Student: The target is a helix-turn-helix domain containing protein from Pseudomonadota.

Target sequence: MTDTKTERLRQSDTLNPRPDAVTDPLFQDSEFFDPHDLLQVRYEMVRCAIRGAPLKEAAARFGLSVPTCVRVNRAFREGGLQGLVPQRRGPRGAHKVTPEILAFVQQYLDDHEPIGSRRLVPLIEARFGVRIHPRSLDKARAKKTAGRR

Starting minibinder: MNEKYINLLAKKLGISKEEFLSKLSKAKISKEDFLSSLSKYEDNFEEVFEDLSEIFKIRFLEQ

In silico complex, binder last:
Amino acid sequence: MTDTKTERLRQSDTLNPRPDAVTDPLFQDSEFFDPHDLLQVRYEMVRCAIRGAPLKEAAARFGLSVPTCVRVNRAFREGGLQGLVPQRRGPRGAHKVTPEILAFVQQYLDDHEPIGSRRLVPLIEARFGVRIHPRSLDKARAKKTAGRR
Amino acid sequence: MNEKYINLLAKKLGISKEEFLSKLSKAKISKEDFLSSLSKYEDNFEEVFEDLSEIFKIRFLEQ
Repeated sequence: MTDTKTERLRQSDTLNPRPDAVTDPLFQDSEFFDPHDLLQVRYEMVRCAIRGAPLKEAAARFGLSVPTCVRVNRAFREGGLQGLVPQRRGPRGAHKVTPEILAFVQQYLDDHEPIGSRRLVPLIEARFGVRIHPRSLDKARAKKTAGRR
Repeated sequence: MNEKYINLLAKKLGISKEEFLSKLSKAKISKEDFLSSLSKYEDNFEEVFEDLSEIFKIRFLEQ
């Protein structure tokens, strides 16, 4: 993967953080089927699911979590290809504290010293490619704790 | 897969064939690599044609 291509994917928020987890044969010997490009990876996962692959199998082949595959397939059904594009670049943190983000935060805090939301935000950005405002994270965490799951 | 599919995609996208291939070349994807990749869709190309044009737009034209 060249530095220029990686930078373009990063700037568009389509860089796959785990390209080596994509095991589907399409992505093994092709310049076009690029495992670093999350749009292409998600599209091919959706195609497999539409053709009847169990979601657990499709998730494994494309290096995605099962919850991500459920969300992506739904987004494709509702909005087509635009549903596979990373979320809006505007006030990303204002709308984007998802259950997956909360699960990541909980796992991090279970495994590491407790840190506040301002220190969690860069970790979330590194893992999910989205910027969450600390206040939005605080609000979502307070709601989750009150409703214990 | 033959070169007509590049013409169809470029026409759908509103760009010349030359611009289409230039965008691929900037991403280090040769015409031959691209046509080989299209052959992986086999009999399903017509099903993916609109999706593929949109993917090309997003991956290569909107960056």

Tutor: The structures and binding outcomes here are all predictions, with no measurements behind them.

Student: What does S37V/I58Y do to the starting binder?

Tutor: Predicted binding is reduced. In binder helix 3, Val37 still lies against target Phe32 and Phe33 but lacks the hydroxyl that hydrogen-bonded to target Ser30. In helix 4, Tyr58 keeps isoleucine's contacts with target Leu39 and Val85 and adds Thr14. The missing bond may matter, as may a lost salt bridge from binder Glu47 to target Arg51. The starting design remains the incumbent, the best so far.

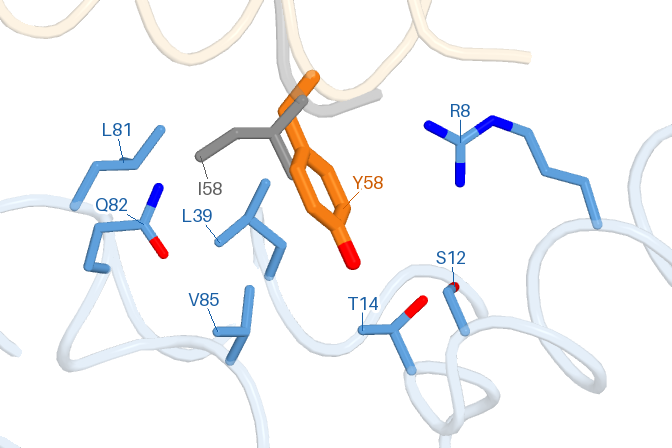
I58Y near target Thr14, Leu39 and Val85, with the old side chain gray, the new one orange and target residues blue. Dashes in these pictures mark polar contacts in a single prediction; the discussion ignores those that don't recur across predictions.

Student: How about I55V/R59M, both in helix 4?

Tutor: The pair is predicted to be very harmful, leaving no reliable placement on the target. In the incumbent, binder Ile55 rests against target Tyr43 and Leu81, while binder Arg59 forms a salt bridge with target Asp37 and hydrogen-bonds to Gln40 and the Phe32 backbone. Valine is shorter and methionine is uncharged, so either could be responsible.

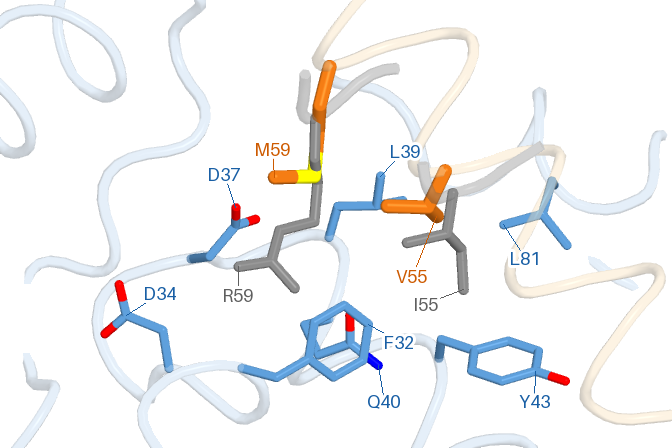
I55V/R59M on the incumbent's pose, near target Asp37, Tyr43 and Leu81.

Student: And K28L/D51W?

Tutor: This variant is predicted to bind far more weakly, and its position is uncertain. Binder Lys28, in a loop, only grazes the target, whereas Asp51 in helix 4 hydrogen-bonds to target Tyr43. Bulky tryptophan may fit that polar contact poorly, though its effect is not isolated.

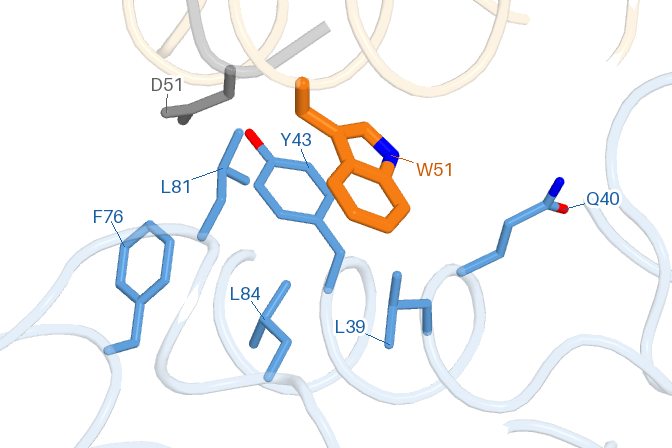
D51W with target Leu39, Tyr43 and Leu81.

Student: What happens with K28E/Y41H?

Tutor: Predicted binding is reduced. Binder position 28 stays peripheral. In helix 3, His41 preserves tyrosine's hydrogen bond to target Glu44 but loses its packing against Phe33, Glu44 and Arg47. The binder shifts, trading its links to target Arg51 for salt bridges to Arg47. This suggests the larger ring helps seat the helix.

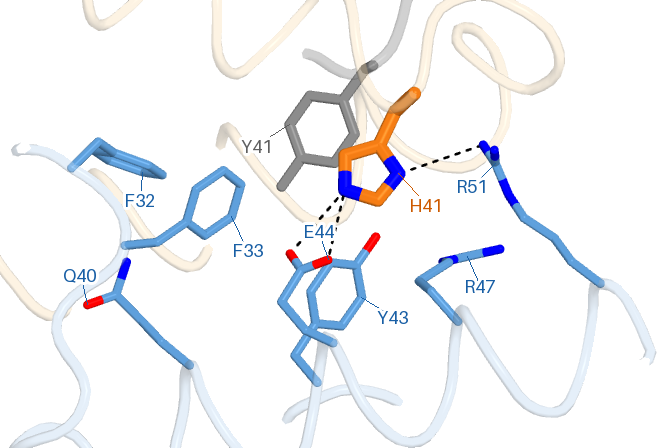
Y41H among target Phe33, Glu44 and Arg47.

Student: What comes of K40Y/I55E?

Tutor: Much weaker binding is predicted, with no dependable arrangement of the complex. Binder Lys40 in helix 3 had leaned on target Leu26 and Phe33. Binder Glu55 would put a charge where isoleucine met target Tyr43 and Leu81. Burying that charge is probably costly, although the new tyrosine may contribute.

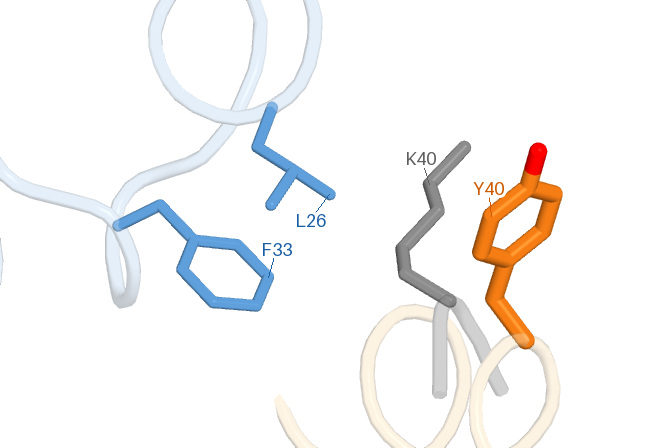
K40Y on the incumbent's pose, beside target Leu26 and Phe33.

Student: How does L35E/E50D fare?

Tutor: Predicted binding is improved, making this the incumbent. Neither binder position, 35 in helix 3 or 50 in helix 4, touches the target consistently before or after. Elsewhere, binder Ser30 gains hydrogen bonds to target Glu31 and binder Asp33 meets target Ser30, while some contacts fade, including binder Leu52 against target Phe32. The benefit seems indirect, and the contacts do not reveal its cause.

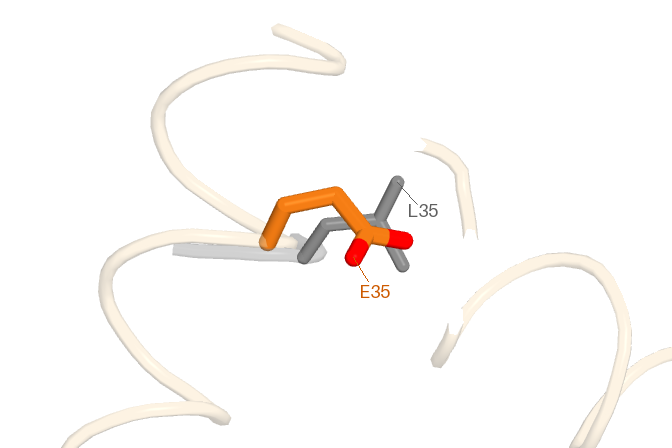
L35E, with no target residue near enough to draw.

Student: What about K28Y/I55F on that design?

Tutor: It is predicted to be strongly harmful. Binder Tyr28 only brushes target Glu31, as lysine did. Binder Phe55 keeps target Leu81 and reaches Phe32, Leu39 and Gln40, but leaves Tyr43, and the salt bridge to target Arg51 disappears. The ring may be the wrong shape for this site despite touching more residues.

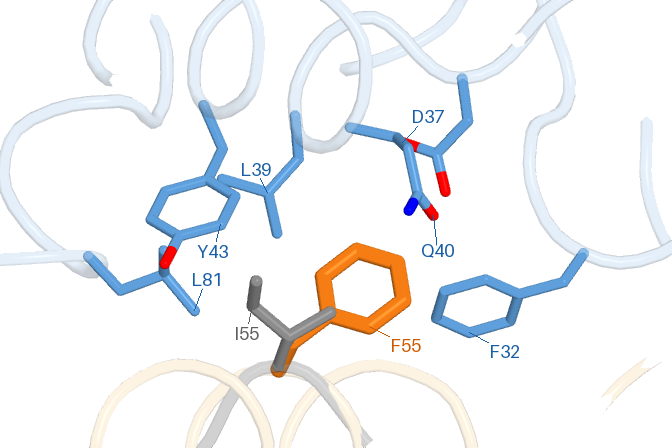
I55F among target Phe32, Leu39, Tyr43 and Leu81.

Student: And N44Y/F60L?

Tutor: Predicted binding is sharply reduced, and the binder cannot be placed with confidence. In its helix 4, Asn44 had hydrogen-bonded to target Arg51, while Phe60 only skimmed target Phe32. Tyrosine may be too long to reproduce that bond, but the leucine cannot be cleared of blame.

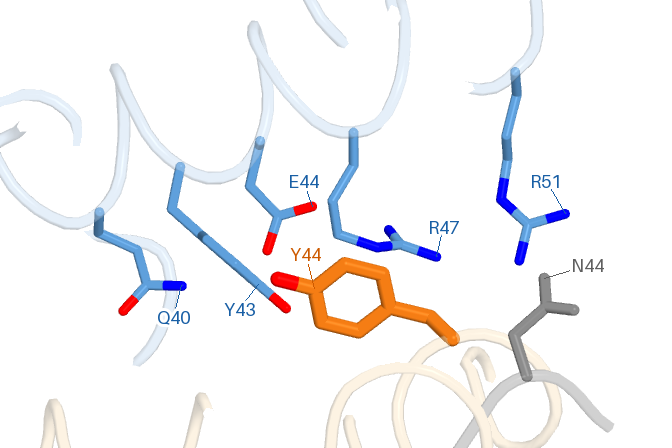
N44Y on the incumbent's pose, near target Arg47 and Arg51.

Student: What does S30V/L52I do?

Tutor: It is predicted to bind more tightly, and both substitutions carry forward. Binder Val30, in the loop, loses serine's side-chain bond to target Glu31 but retains the backbone one. Binder Ile52 in helix 4 lightly touches target Phe32, Tyr43 and Glu44, where leucine had no lasting contact. Binder Arg59 gains target Thr14 and Leu39, and binder Phe60 settles against target Phe32, although binder Asp33 loses bonds to the target backbone. Helix 4 may sit better, but neither substitution earns sole credit.

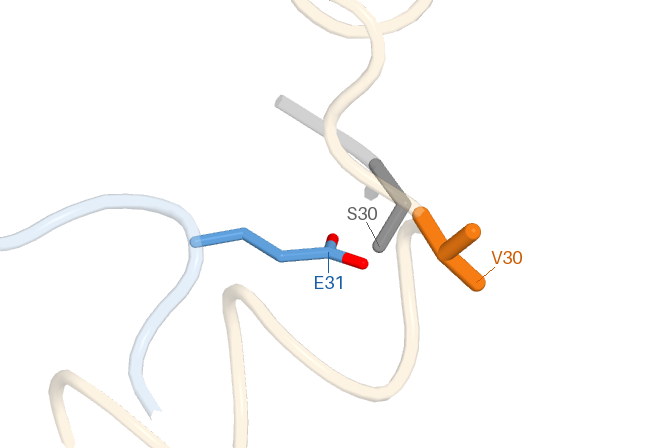
S30V beside target Glu31.

Student: How about D33H/K40Q, both in helix 3?

Tutor: Predicted binding is greatly reduced, without a trustworthy pose. Binder Asp33 had sat against target Glu31, an acid beside an acid, and binder Lys40 against target Leu26. Histidine should ease that repulsion, so the old contacts do not readily explain this. Its bulk or the loss of lysine might be the cost.

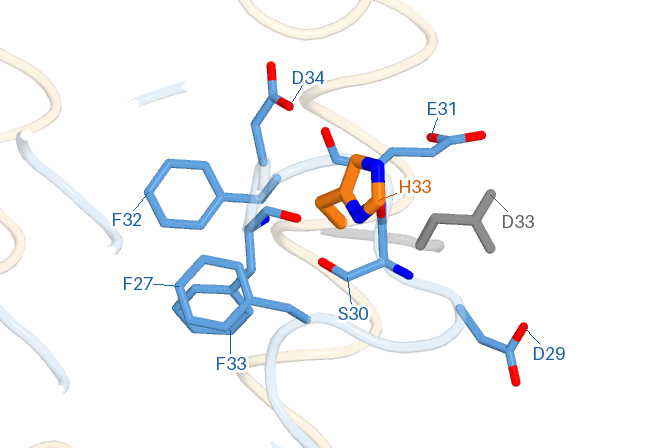
D33H on the incumbent's pose, near target Ser30, Glu31 and Phe32.

Student: And K23R/D33N?

Tutor: Together they are predicted to be very harmful. The binder moves, and its Asn33 loses the contact aspartate had with target Glu31. Binder position 23, in helix 2, has no persistent target contact with either side chain, so the cause of the movement is unclear.

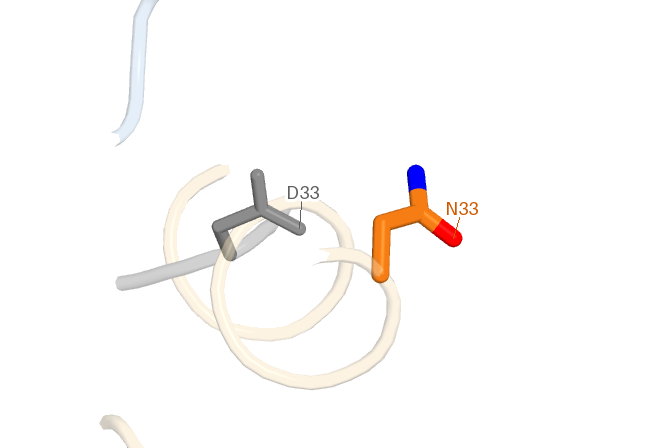
D33N with the old binder laid onto the new pose, and no target residue near enough to draw.

Student: What follows from S37Y/E54M?

Tutor: The variant is predicted to bind much more weakly. Binder Tyr37 gives up serine's bond to target Ser30 and reaches Leu26 and Glu44. Binder Met54 in helix 4 keeps target Leu81 and adds Leu123. The pose changes, and the binder's loop loses contacts with target Glu31. Both replacements tried for binder Ser37 drop the same hydrogen bond, suggesting that a small hydroxyl suits this spot.

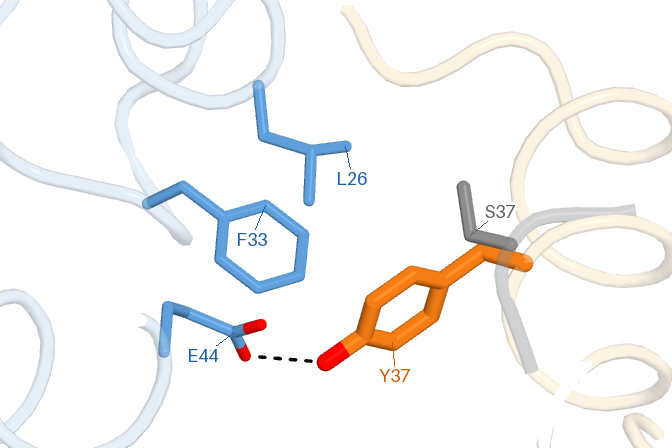
S37Y with the old binder laid onto the new pose, near target Leu26, Phe33 and Glu44.

Student: What about L8E/K23R/D33N?

Tutor: Predicted binding is greatly reduced, with no clear docking position. This adds a substitution at binder Leu8, in helix 1 and outside the interface, to an already unfavorable pair. Glutamate might disturb the binder's own packing, but target contacts cannot tell us.

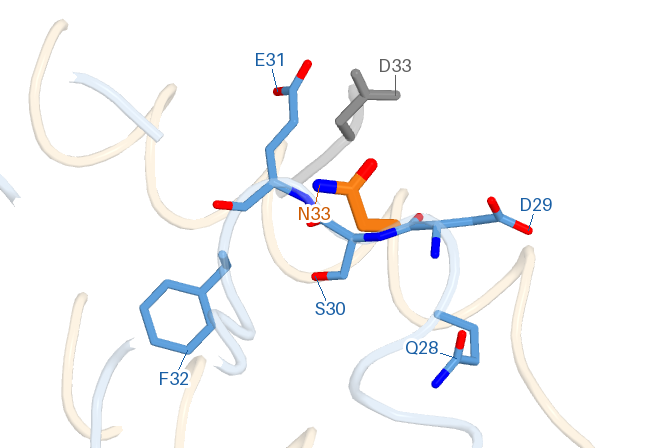
D33N on the incumbent's pose, near target Asp29, Ser30 and Glu31.

Student: And K40E/V48Q/D51S?

Tutor: This round is predicted to be severely harmful, and the complex is poorly defined. Binder Lys40 had touched target Leu26, binder Val48 in helix 4 had rested on target Arg47, and binder Asp51 had bonded to target Tyr43. Reversing a charge, making a nonpolar contact polar and shortening a hydrogen-bond partner could each hurt.

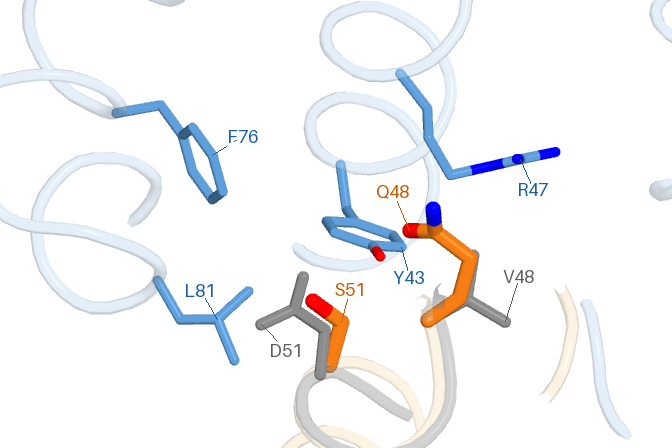
V48Q/D51S on the incumbent's pose, near target Tyr43 and Arg47.

Student: How does N7D/V30S/D33N fare?

Tutor: It is predicted to be helpful and becomes the incumbent. Binder Ser30 regains its side-chain bond to target Glu31. Binder Asn33 sheds the like-charge pairing, lies against target Ser30 and Glu31, and hydrogen-bonds to the target backbone at Asp29 and Glu31. Unlike aspartate, its amide can donate hydrogen bonds. Binder Lys40 also gains a bond to the backbone of target Pro25, while binder position 7 in helix 1 stays off the interface.

Earlier, D33N fared badly alongside binder Arg23 and Val30. Its value may depend on having Ser30 nearby, or K23R may have been the problem, and N7D could also contribute.

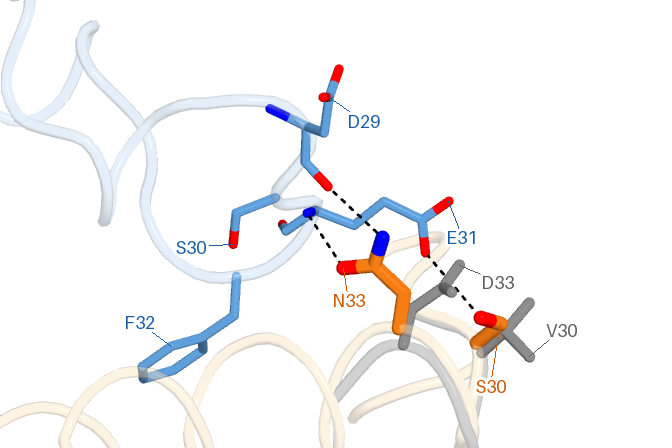
V30S/D33N beside target Asp29, Ser30, Glu31 and Phe32.

Student: What does L38F/V48A/E54Q do?

Tutor: Predicted binding is reduced. Binder Phe38 in helix 3 meets target Phe32 and Phe33, as leucine did. Binder Ala48 keeps target Arg47 and adds Tyr43, and binder Gln54 stays on target Leu81. These contacts explain little, though binder Lys40 losing target Pro25 and Leu26 may matter.

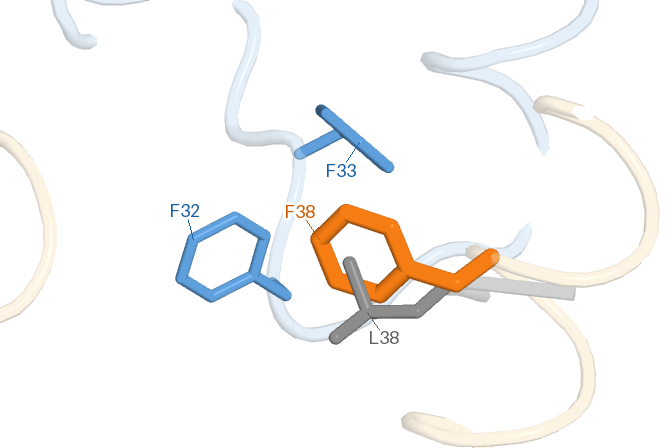
L38F against target Phe32 and Phe33.

Student: And I29F/K40Q/R59I?

Tutor: Far weaker binding is predicted, with no settled pose. In the binder's loop, Ile29 had nestled against target Glu31 and Phe32. Binder Lys40 had bonded to the target backbone at Pro25 and Gln28, and binder Arg59 to target Thr14 and Asp37. Isoleucine cannot replace that salt bridge to Asp37, a plausible cost shared with the earlier methionine, though neither was tried alone.

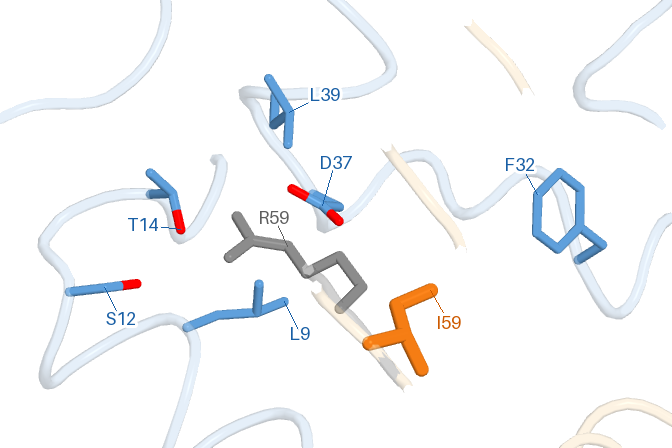
R59I on the incumbent's pose, near target Thr14, Asp37 and Leu39.

Student: Which design is best overall?

Tutor: The incumbent, which carries N7D/D33N/L35E/E50D/L52I, with binder position 30 back to serine. It is predicted to bind much more tightly than the start, with a confidently modelled interface.

Final sequence: MNEKYIDLLAKKLGISKEEFLSKLSKAKISKENFESSLSKYEDNFEEVFDDISEIFKIRFLEQ

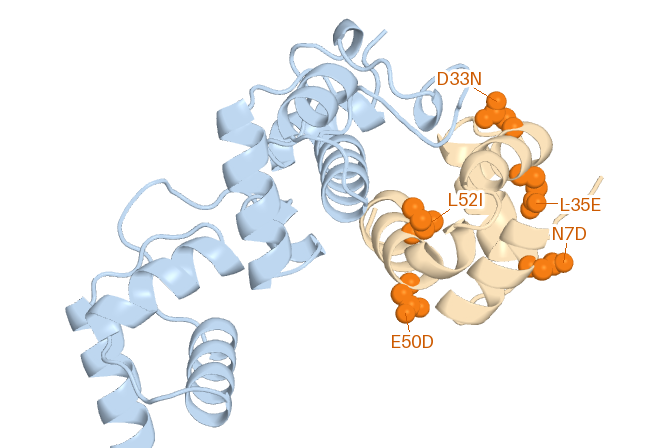
The final complex, with the target pale blue, the binder pale orange and side chains that differ from the start as orange spheres.

Student: So what does this target want from a binder?

Tutor: The predictions favor nonpolar packing bordered by well-placed polar groups. Binder Ile29, Phe34, Leu38, Tyr41 and Phe60 cover the patch formed by target Phe32 and Phe33. Aliphatic binder Ile55 and Ile58 suit the surface around target Leu39, with Ile55 also reaching target Tyr43 and Leu81, and binder Val48 lies on target Arg47.

Small, neutral, polar side chains at binder positions 30, 33 and 37 engage the target loop from Asp29 to Glu31, and binder Lys40 bonds to the backbone just before it. Along helix 4, the predictions favor keeping binder Asn44 and Glu47 for target Arg51, binder Asp51 for target Tyr43, and binder Arg59 for target Asp37.

They disfavor variants with bulky rings at binder positions 37, 44 or 51, a different size or charge at 55, or replacements for Lys40, Tyr41 or Arg59. Since substitutions always came in groups, each of these preferences is an inference.